Student: Which surface of this Hexamitinae dynein light chain does the binder cover?

The target is: MNDSDQASQLHNPDPVVLFDARRVKAILHDALDRKFVQSQWTYDGNTAITKTKEVAKYVLNQLSDKDRRSEKQDPTYAQLGRYKCICQVYCQQLAGQGTRIATRELWNPSTDNLISETIQGKDFVAVGLFWYIYIE

The starting 65-residue minibinder is: MKRTIIQIITFRPPGGPPKVIELEIDLDKASTNEELAEELNRLLEEVNRELPASGFDLEQYAAVL

Backbone model:
Amino acid sequence: MNDSDQASQLHNPDPVVLFDARRVKAILHDALDRKFVQSQWTYDGNTAITKTKEVAKYVLNQLSDKDRRSEKQDPTYAQLGRYKCICQVYCQQLAGQGTRIATRELWNPSTDNLISETIQGKDFVAVGLFWYIYIE
Amino acid sequence: MKRTIIQIITFRPPGGPPKVIELEIDLDKASTNEELAEELNRLLEEVNRELPASGFDLEQYAAVL
Repeated sequence: MNDSDQASQLHNPDPVVLFDARRVKAILHDALDRKFVQSQWTYDGNTAITKTKEVAKYVLNQLSDKDRRSEKQDPTYAQLGRYKCICQVYCQQLAGQGTRIATRELWNPSTDNLISETIQGKDFVAVGLFWYIYIE
Repeated sequence: MKRTIIQIITFRPPGGPPKVIELEIDLDKASTNEELAEELNRLLEEVNRELPASGFDLEQYAAVL
């Protein structure tokens, strides 16, 4: 039997149940696609900041799902409060330059992760980054 | 144990030297999610202010829950 994992899981929530990577990627993609690509937006610095804010907030709202009150009695849902979640969104105008953003984290890989999604329009690229970090 | 994210942002404009910006994001610095989001966005705005002189535009935002 796999009881050694049960002892560890009693102290740390299981992030696979809370943050399925395919679901997070789908939410990131849908948000980026909806706000940047389906609108046929072309890069404009003034509206780019509004769109990045809207995507970041949309992603966190979808993952918290505040409208599902009945799920708050689920023990798995109660573990969601043990995580700090960060959604960072950036949008870069494509004008012949190169940009590289590299991240490196001092965290616990058994509980914490980074999930990302990228979408490209005609004259821009947009990236969503989602971190979840366990809080003791 | 200190929980830190380090982002290294390298900009390579077509006609000039590369510019490297390093951000250190200390997840334990703020006592609330709102304070962490404010600090993170302050850092991202500083990055965004340094870029326009290169003929390059980048906009960013972070939300915390």

Tutor: Mainly two target strands and a neighboring helix. The binder's first strand pairs with target G98 to L106, and its third with target C85 to Q93. All structures and outcomes here are computed predictions, untested by experiment.

Student: How would L44→I/V64→L fare against the starting design? Binder L44 touches target Q88, and V64 meets target K84 and I86.

Tutor: Likely worse. I44 hardly reaches Q88, and L64 keeps I86 but leaves K84. Despite gains elsewhere, these spots may prefer the original shapes. The starting design remains the current lead.

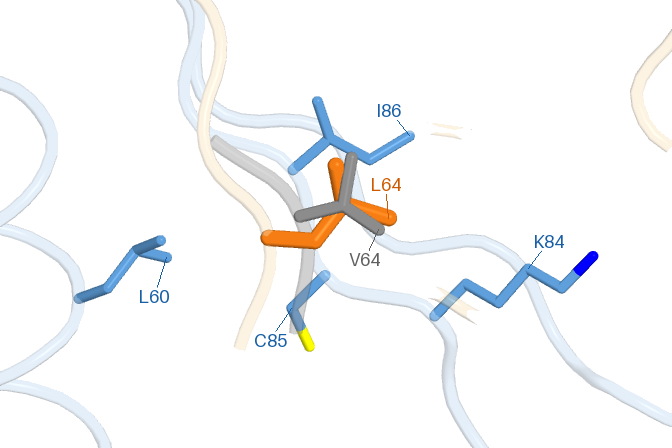
V64→L near target K84 and I86, with old side chains gray, new ones orange and target residues blue. Only one of the repeated predictions is pictured each time, with dashes for its possible hydrogen bonds; the text goes by what most predictions agree on, which may be fewer bonds.

Student: What do you predict for E59→I/Y61→Q? Binder E59 rests against target A48, and Y61 lies along target T52, K53, A56 and K57.

Tutor: Probably weaker engagement, so we keep the lead. I59 adds target I49, but Q61 loses A56 and K57. Glutamine may cover that helix less well than an aromatic ring.

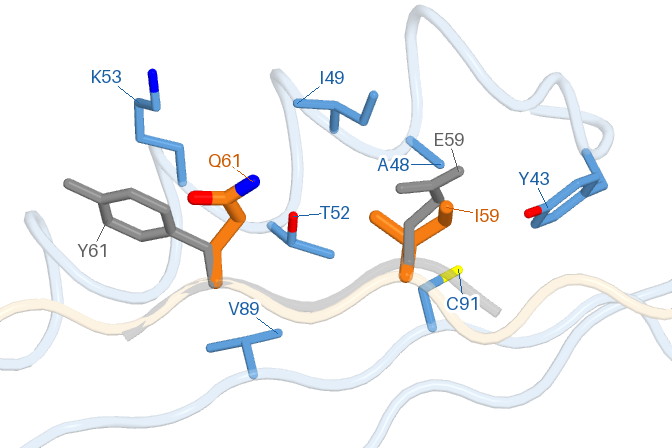
E59→I/Y61→Q beside target A48, I49, T52 and K53.

Student: Where does L27→E/Q60→N stand? Binder L27 touches target I133, while Q60 hydrogen-bonds to target Q88 and meets Y90.

Tutor: Behind the current lead, as predicted. E27 trades its hydrophobic contact for a salt bridge with target K84, and the shorter N60 loses the Q88 bond. Either loss could be responsible.

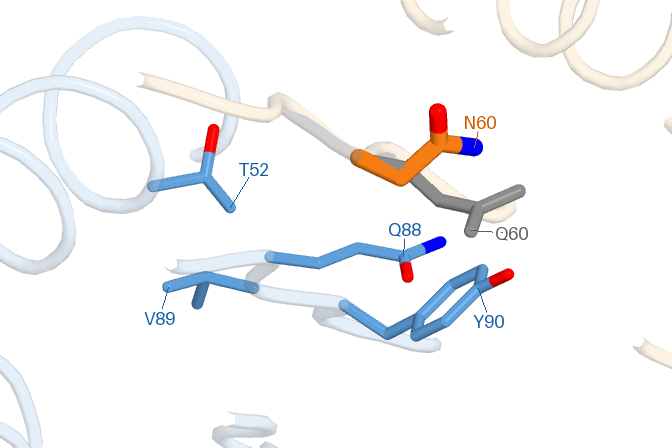
Q60→N near target Q88 and Y90.

Student: Does Q7→I/L65→A weaken binding? Binder Q7 hydrogen-bonds to target Q88 and touches T103, and L65 meets target S64.

Tutor: No, predicted binding is about unchanged, and the lead stays. I7 exchanges the bond for contact with target W131, perhaps an even trade. A65 touches target L60 and retains its backbone bond to C85.

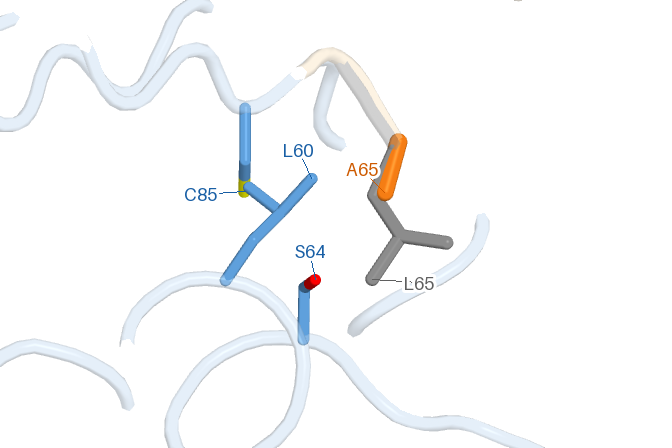
L65→A among target L60, S64 and C85.

Student: How would I8→M/L65→W fare? Binder I8 pairs through its backbone with target A102, and L65 with target C85, next to S64.

Tutor: Likely on par, so neither is kept. Both pairings survive, and W65 reaches target V59, L60, C87 and F130. Binder Y61 and A63 lose some helix contact, possibly cancelling that gain.

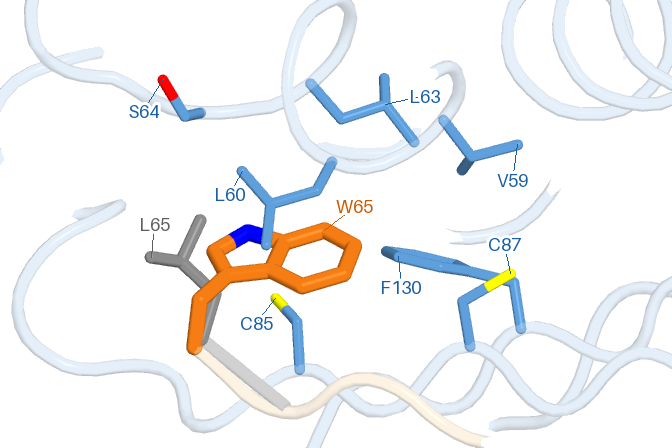
L65→W with target V59, L60, C85, C87 and F130.

Student: What should Q7→E/I9→Y do to engagement? Binder Q7 bonds to target Q88, and I9 leans on target I101.

Tutor: Probably strengthen it, making this variant the current lead. E7 retains the Q88 bond, while Y9 keeps I101 and also bonds to Q88. Tyrosine seems suited to adjoining greasy and polar groups, though neither swap is isolated.

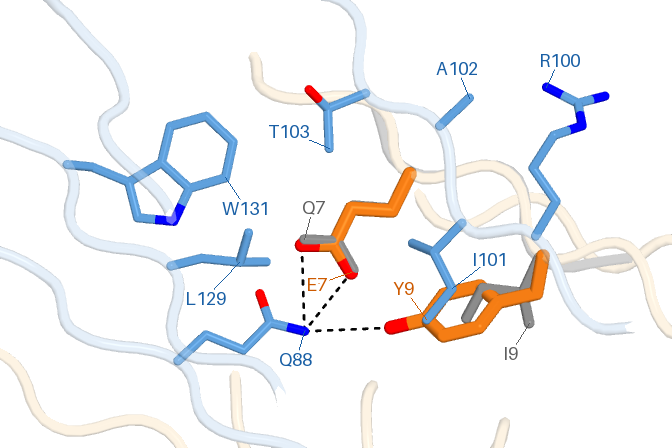
Q7→E/I9→Y around target Q88 and I101.

Student: Where does F56→I/L58→F land? Binder F56 touches target Q97, and L58 sits against target Y90 and Q92.

Tutor: Level with the current lead in the predictions, so it isn't adopted. I56 still meets Q97, and F58 extends to target T99 and I101. Binder D57 loses a bond to target Q93, which may offset the wider coverage.

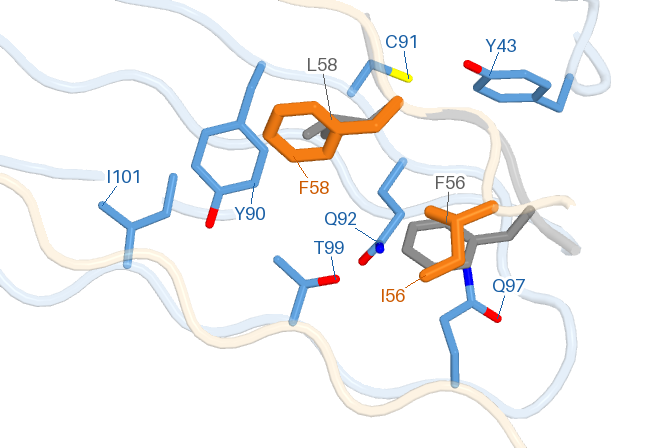
F56→I/L58→F near target Y90, Q92, Q97, T99 and I101.

Student: Does T4→V/E7→R make a weaker binder? Binder T4 pairs with target L106, and E7 bonds to target Q88.

Tutor: Yes, it is predicted to be much weaker and is dropped. V4 leaves L106 for target W131. R7 loses Q88, approaches the likewise positive target R104, and pairs with target A102, normally binder I8's partner. That suggests the strand slips out of register.

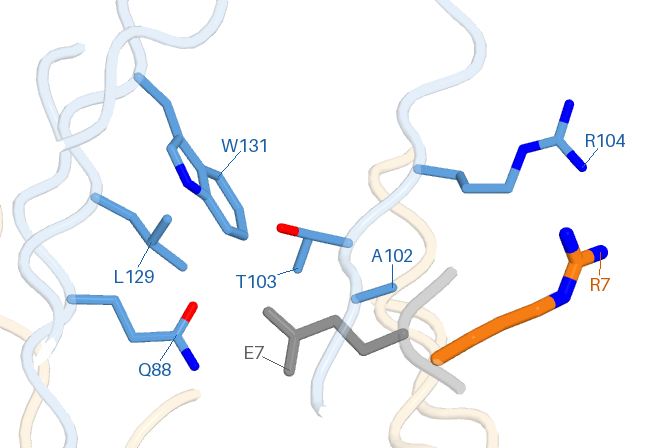
E7→R near target Q88, A102 and R104.

Student: How would M1→F/T10→E compare? Binder M1 touches target L106, and T10 pairs with target R100.

Tutor: Likely on par, leaving the lead in place. F1 and E10 make the same contacts as before. The R100 pairing uses backbone atoms, which presumably lets glutamate stand in.

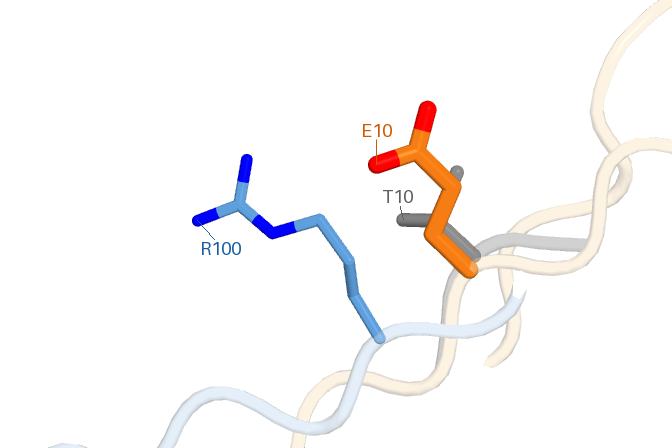
T10→E beside target R100.

Student: What is the forecast for I8→R/D57→E? Binder I8 pairs with target A102, while D57 hydrogen-bonds to target Y43 and Q93.

Tutor: Probably no change in engagement, so the lead holds. R8 preserves the pairing, as methionine does, suggesting a tolerant position. E57 loses the Y43 bond but lies against both residues and still pairs with Q93.

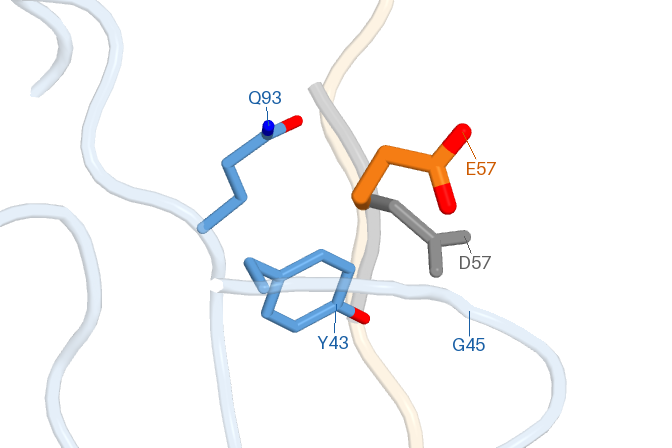
D57→E between target Y43 and Q93.

Student: Where does Y9→D/F56→W stand? Binder Y9 contacts target Q88 and I101, and F56 contacts target Q97.

Tutor: Far behind the current lead, by prediction. W56 keeps Q97, but D9 abandons both partners for a salt bridge and backbone pairing with target R100. Binder T4 also separates from target L106, so the strand has probably shifted.

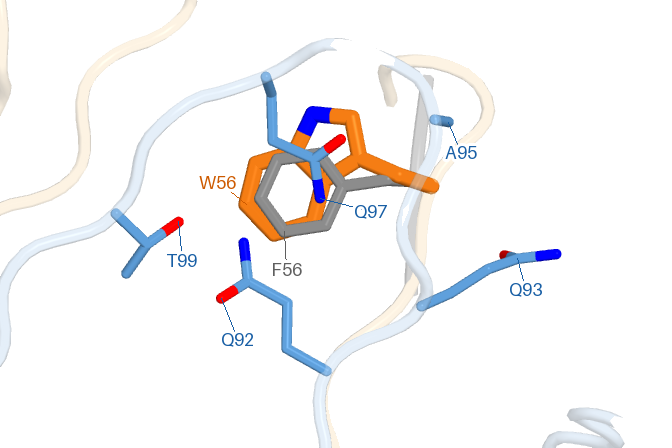
F56→W near target Q97.

Student: Is binding weaker with T10→E/N33→Q? Binder T10 pairs with target R100, and N33 only grazes target K84 in the current lead.

Tutor: Yes, it is expected to be weaker, and the lead stays. E10 gains a salt bridge with R100, but Q33 has no lasting contact, and binder L36 and V64 lose K84. Since T10→E looks neutral alongside M1→F, suspicion falls on N33→Q.

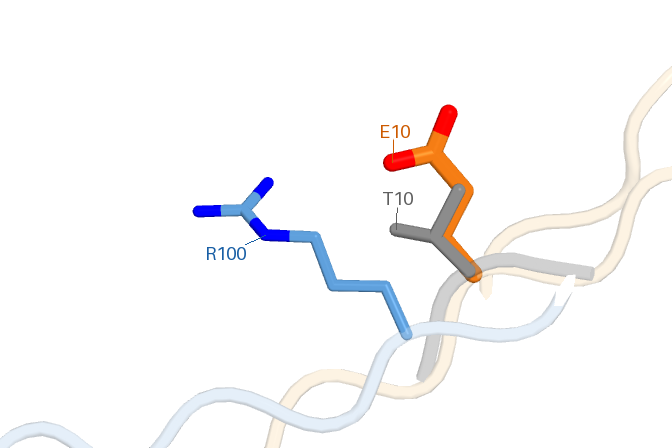
T10→E next to target R100.

Student: How would K2→R/T10→M fare? Binder K2 just brushes target L106, and T10 pairs with target R100.

Tutor: Likely far worse, so both are discarded. R2 forms salt bridges with target D112 and E136, but M10 loses its pairing. Binder I5 and E7 take over their neighbors' backbone partners. The salt bridges apparently cannot make up for a displaced strand, whichever swap moves it.

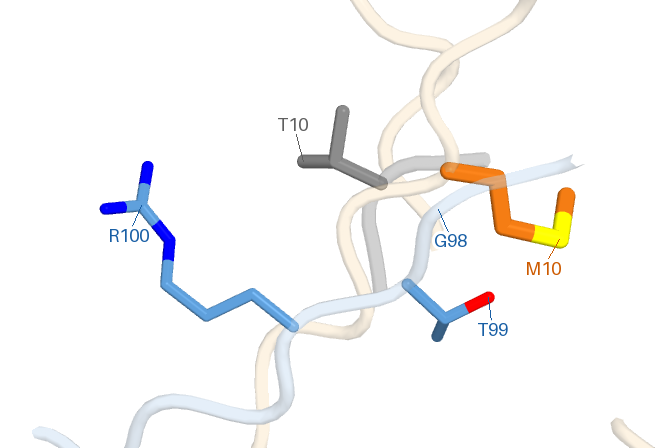
T10→M near target G98, T99 and R100.

Student: What do you expect from L36→P/A62→I? Binder L36 touches target K84, and A62 touches target Q88.

Tutor: Probably much weaker engagement, with no change of lead. P36 loses contact, and although I62 keeps Q88, binder L44 and P14 come away from the target. Proline may disrupt the binder's helix, or isoleucine may crowd the interface.

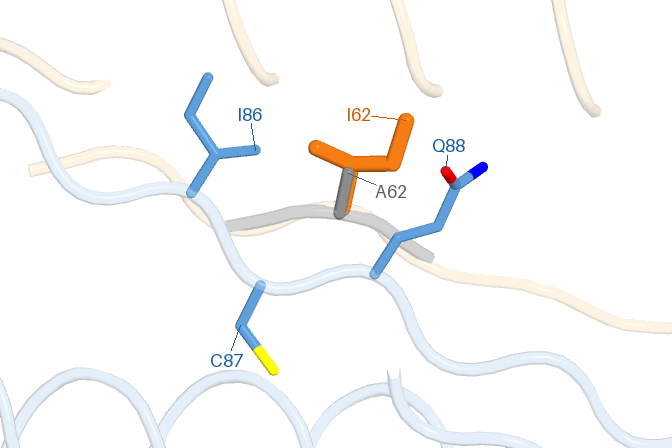
A62→I by target I86, C87 and Q88.

Student: Where would D57→N/L58→F stand? Binder D57 bonds to target Y43 and Q93, and L58 meets target Y90 and Q92.

Tutor: Ahead in the predictions, so it becomes the current lead. N57 gives up the Y43 bond but bonds to Q93 and target Q97. F58 bonds to Y43 through a backbone contact and covers Y90 and target T99. L58→F looks neutral beside F56→I, so the gain may come from asparagine or from the combination.

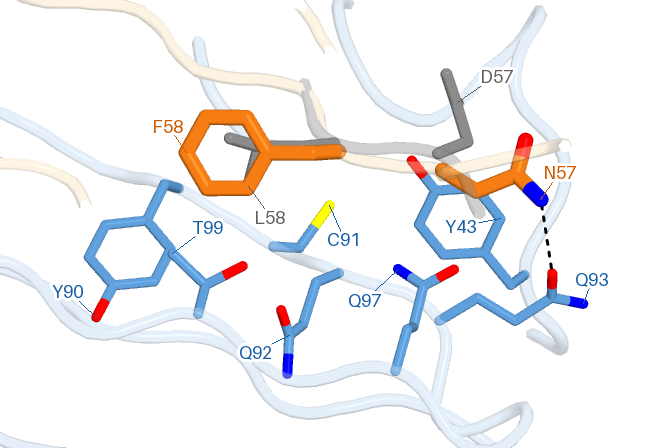
D57→N/L58→F among target Y43, Y90, Q93, Q97 and T99.

Student: Does F56→L/E59→G weaken binding? Binder F56 touches target Q97, while E59 touches target A48 and pairs with C91.

Tutor: Yes, according to the model, so the lead stands. L56 retains Q97 and G59 retains the pairing, but the A48 contact goes. Flexible glycine may loosen the strand, since binder N57 and F58 also lose contacts.

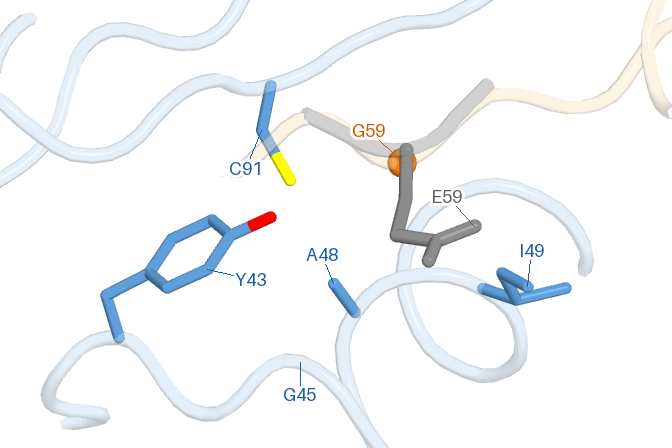
E59→G near target A48 and C91.

Student: How would F11→Y/P17→L fare? Binder F11 rests on target T99, and P17 has no persistent target contact.

Tutor: Likely worse, so neither is carried forward. Y11 moves to target Q97, which binder F56 loses, while L17 stays off the interface. The added hydroxyl may disturb this corner, or losing proline may relax the binder's loop.

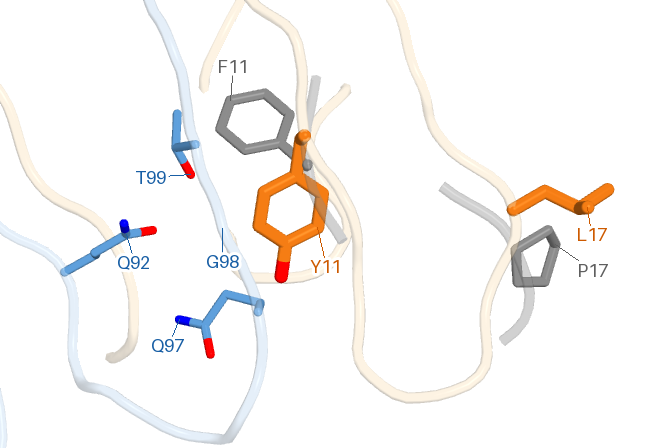
F11→Y/P17→L, with target Q97, G98 and T99.

Student: Which design comes out best overall?

Tutor: The one carrying Q7→E/I9→Y/D57→N/L58→F. Its interface is confidently modelled, and its predicted binding is far better than the starting design's.

Its sequence is: MKRTIIEIYTFRPPGGPPKVIELEIDLDKASTNEELAEELNRLLEEVNRELPASGFNFEQYAAVL

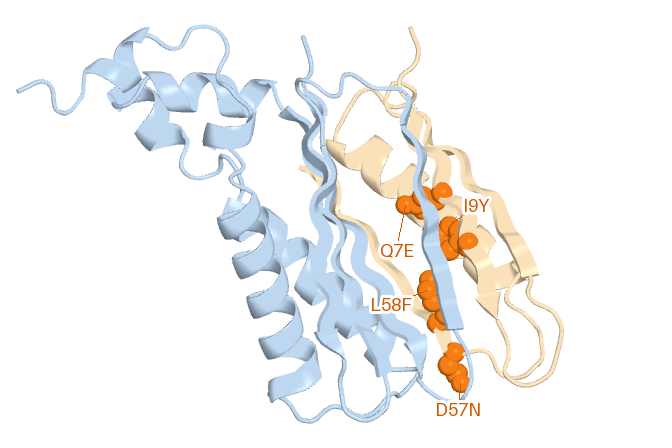
The whole final complex, with the target pale blue, the binder pale orange and the changed side chains as orange spheres.

Student: So what does this target want from a binder?

Tutor: The predictions favor two strands held in register, with binder positions 4, 6, 8, 10 and 12 pairing along one target strand, and 57, 59, 61, 63 and 65 along the other.

Around target Q88, they favor hydrogen-bonding side chains at binder 7, 9 and 60, with tyrosine at 9 also covering target I101. They favor asparagine at 57 together with phenylalanine at 58, an aromatic at 61 against the target helix, and retaining F11, N33 and a small residue at 62. Binder positions 8 and 65 appear tolerant.

They disfavor variants with arginine at 7, aspartate at 9, methionine at 10, proline at 36 or glycine at 59, though each comes with a second swap. Above all, they weigh against gaining salt bridges at the expense of strand pairing.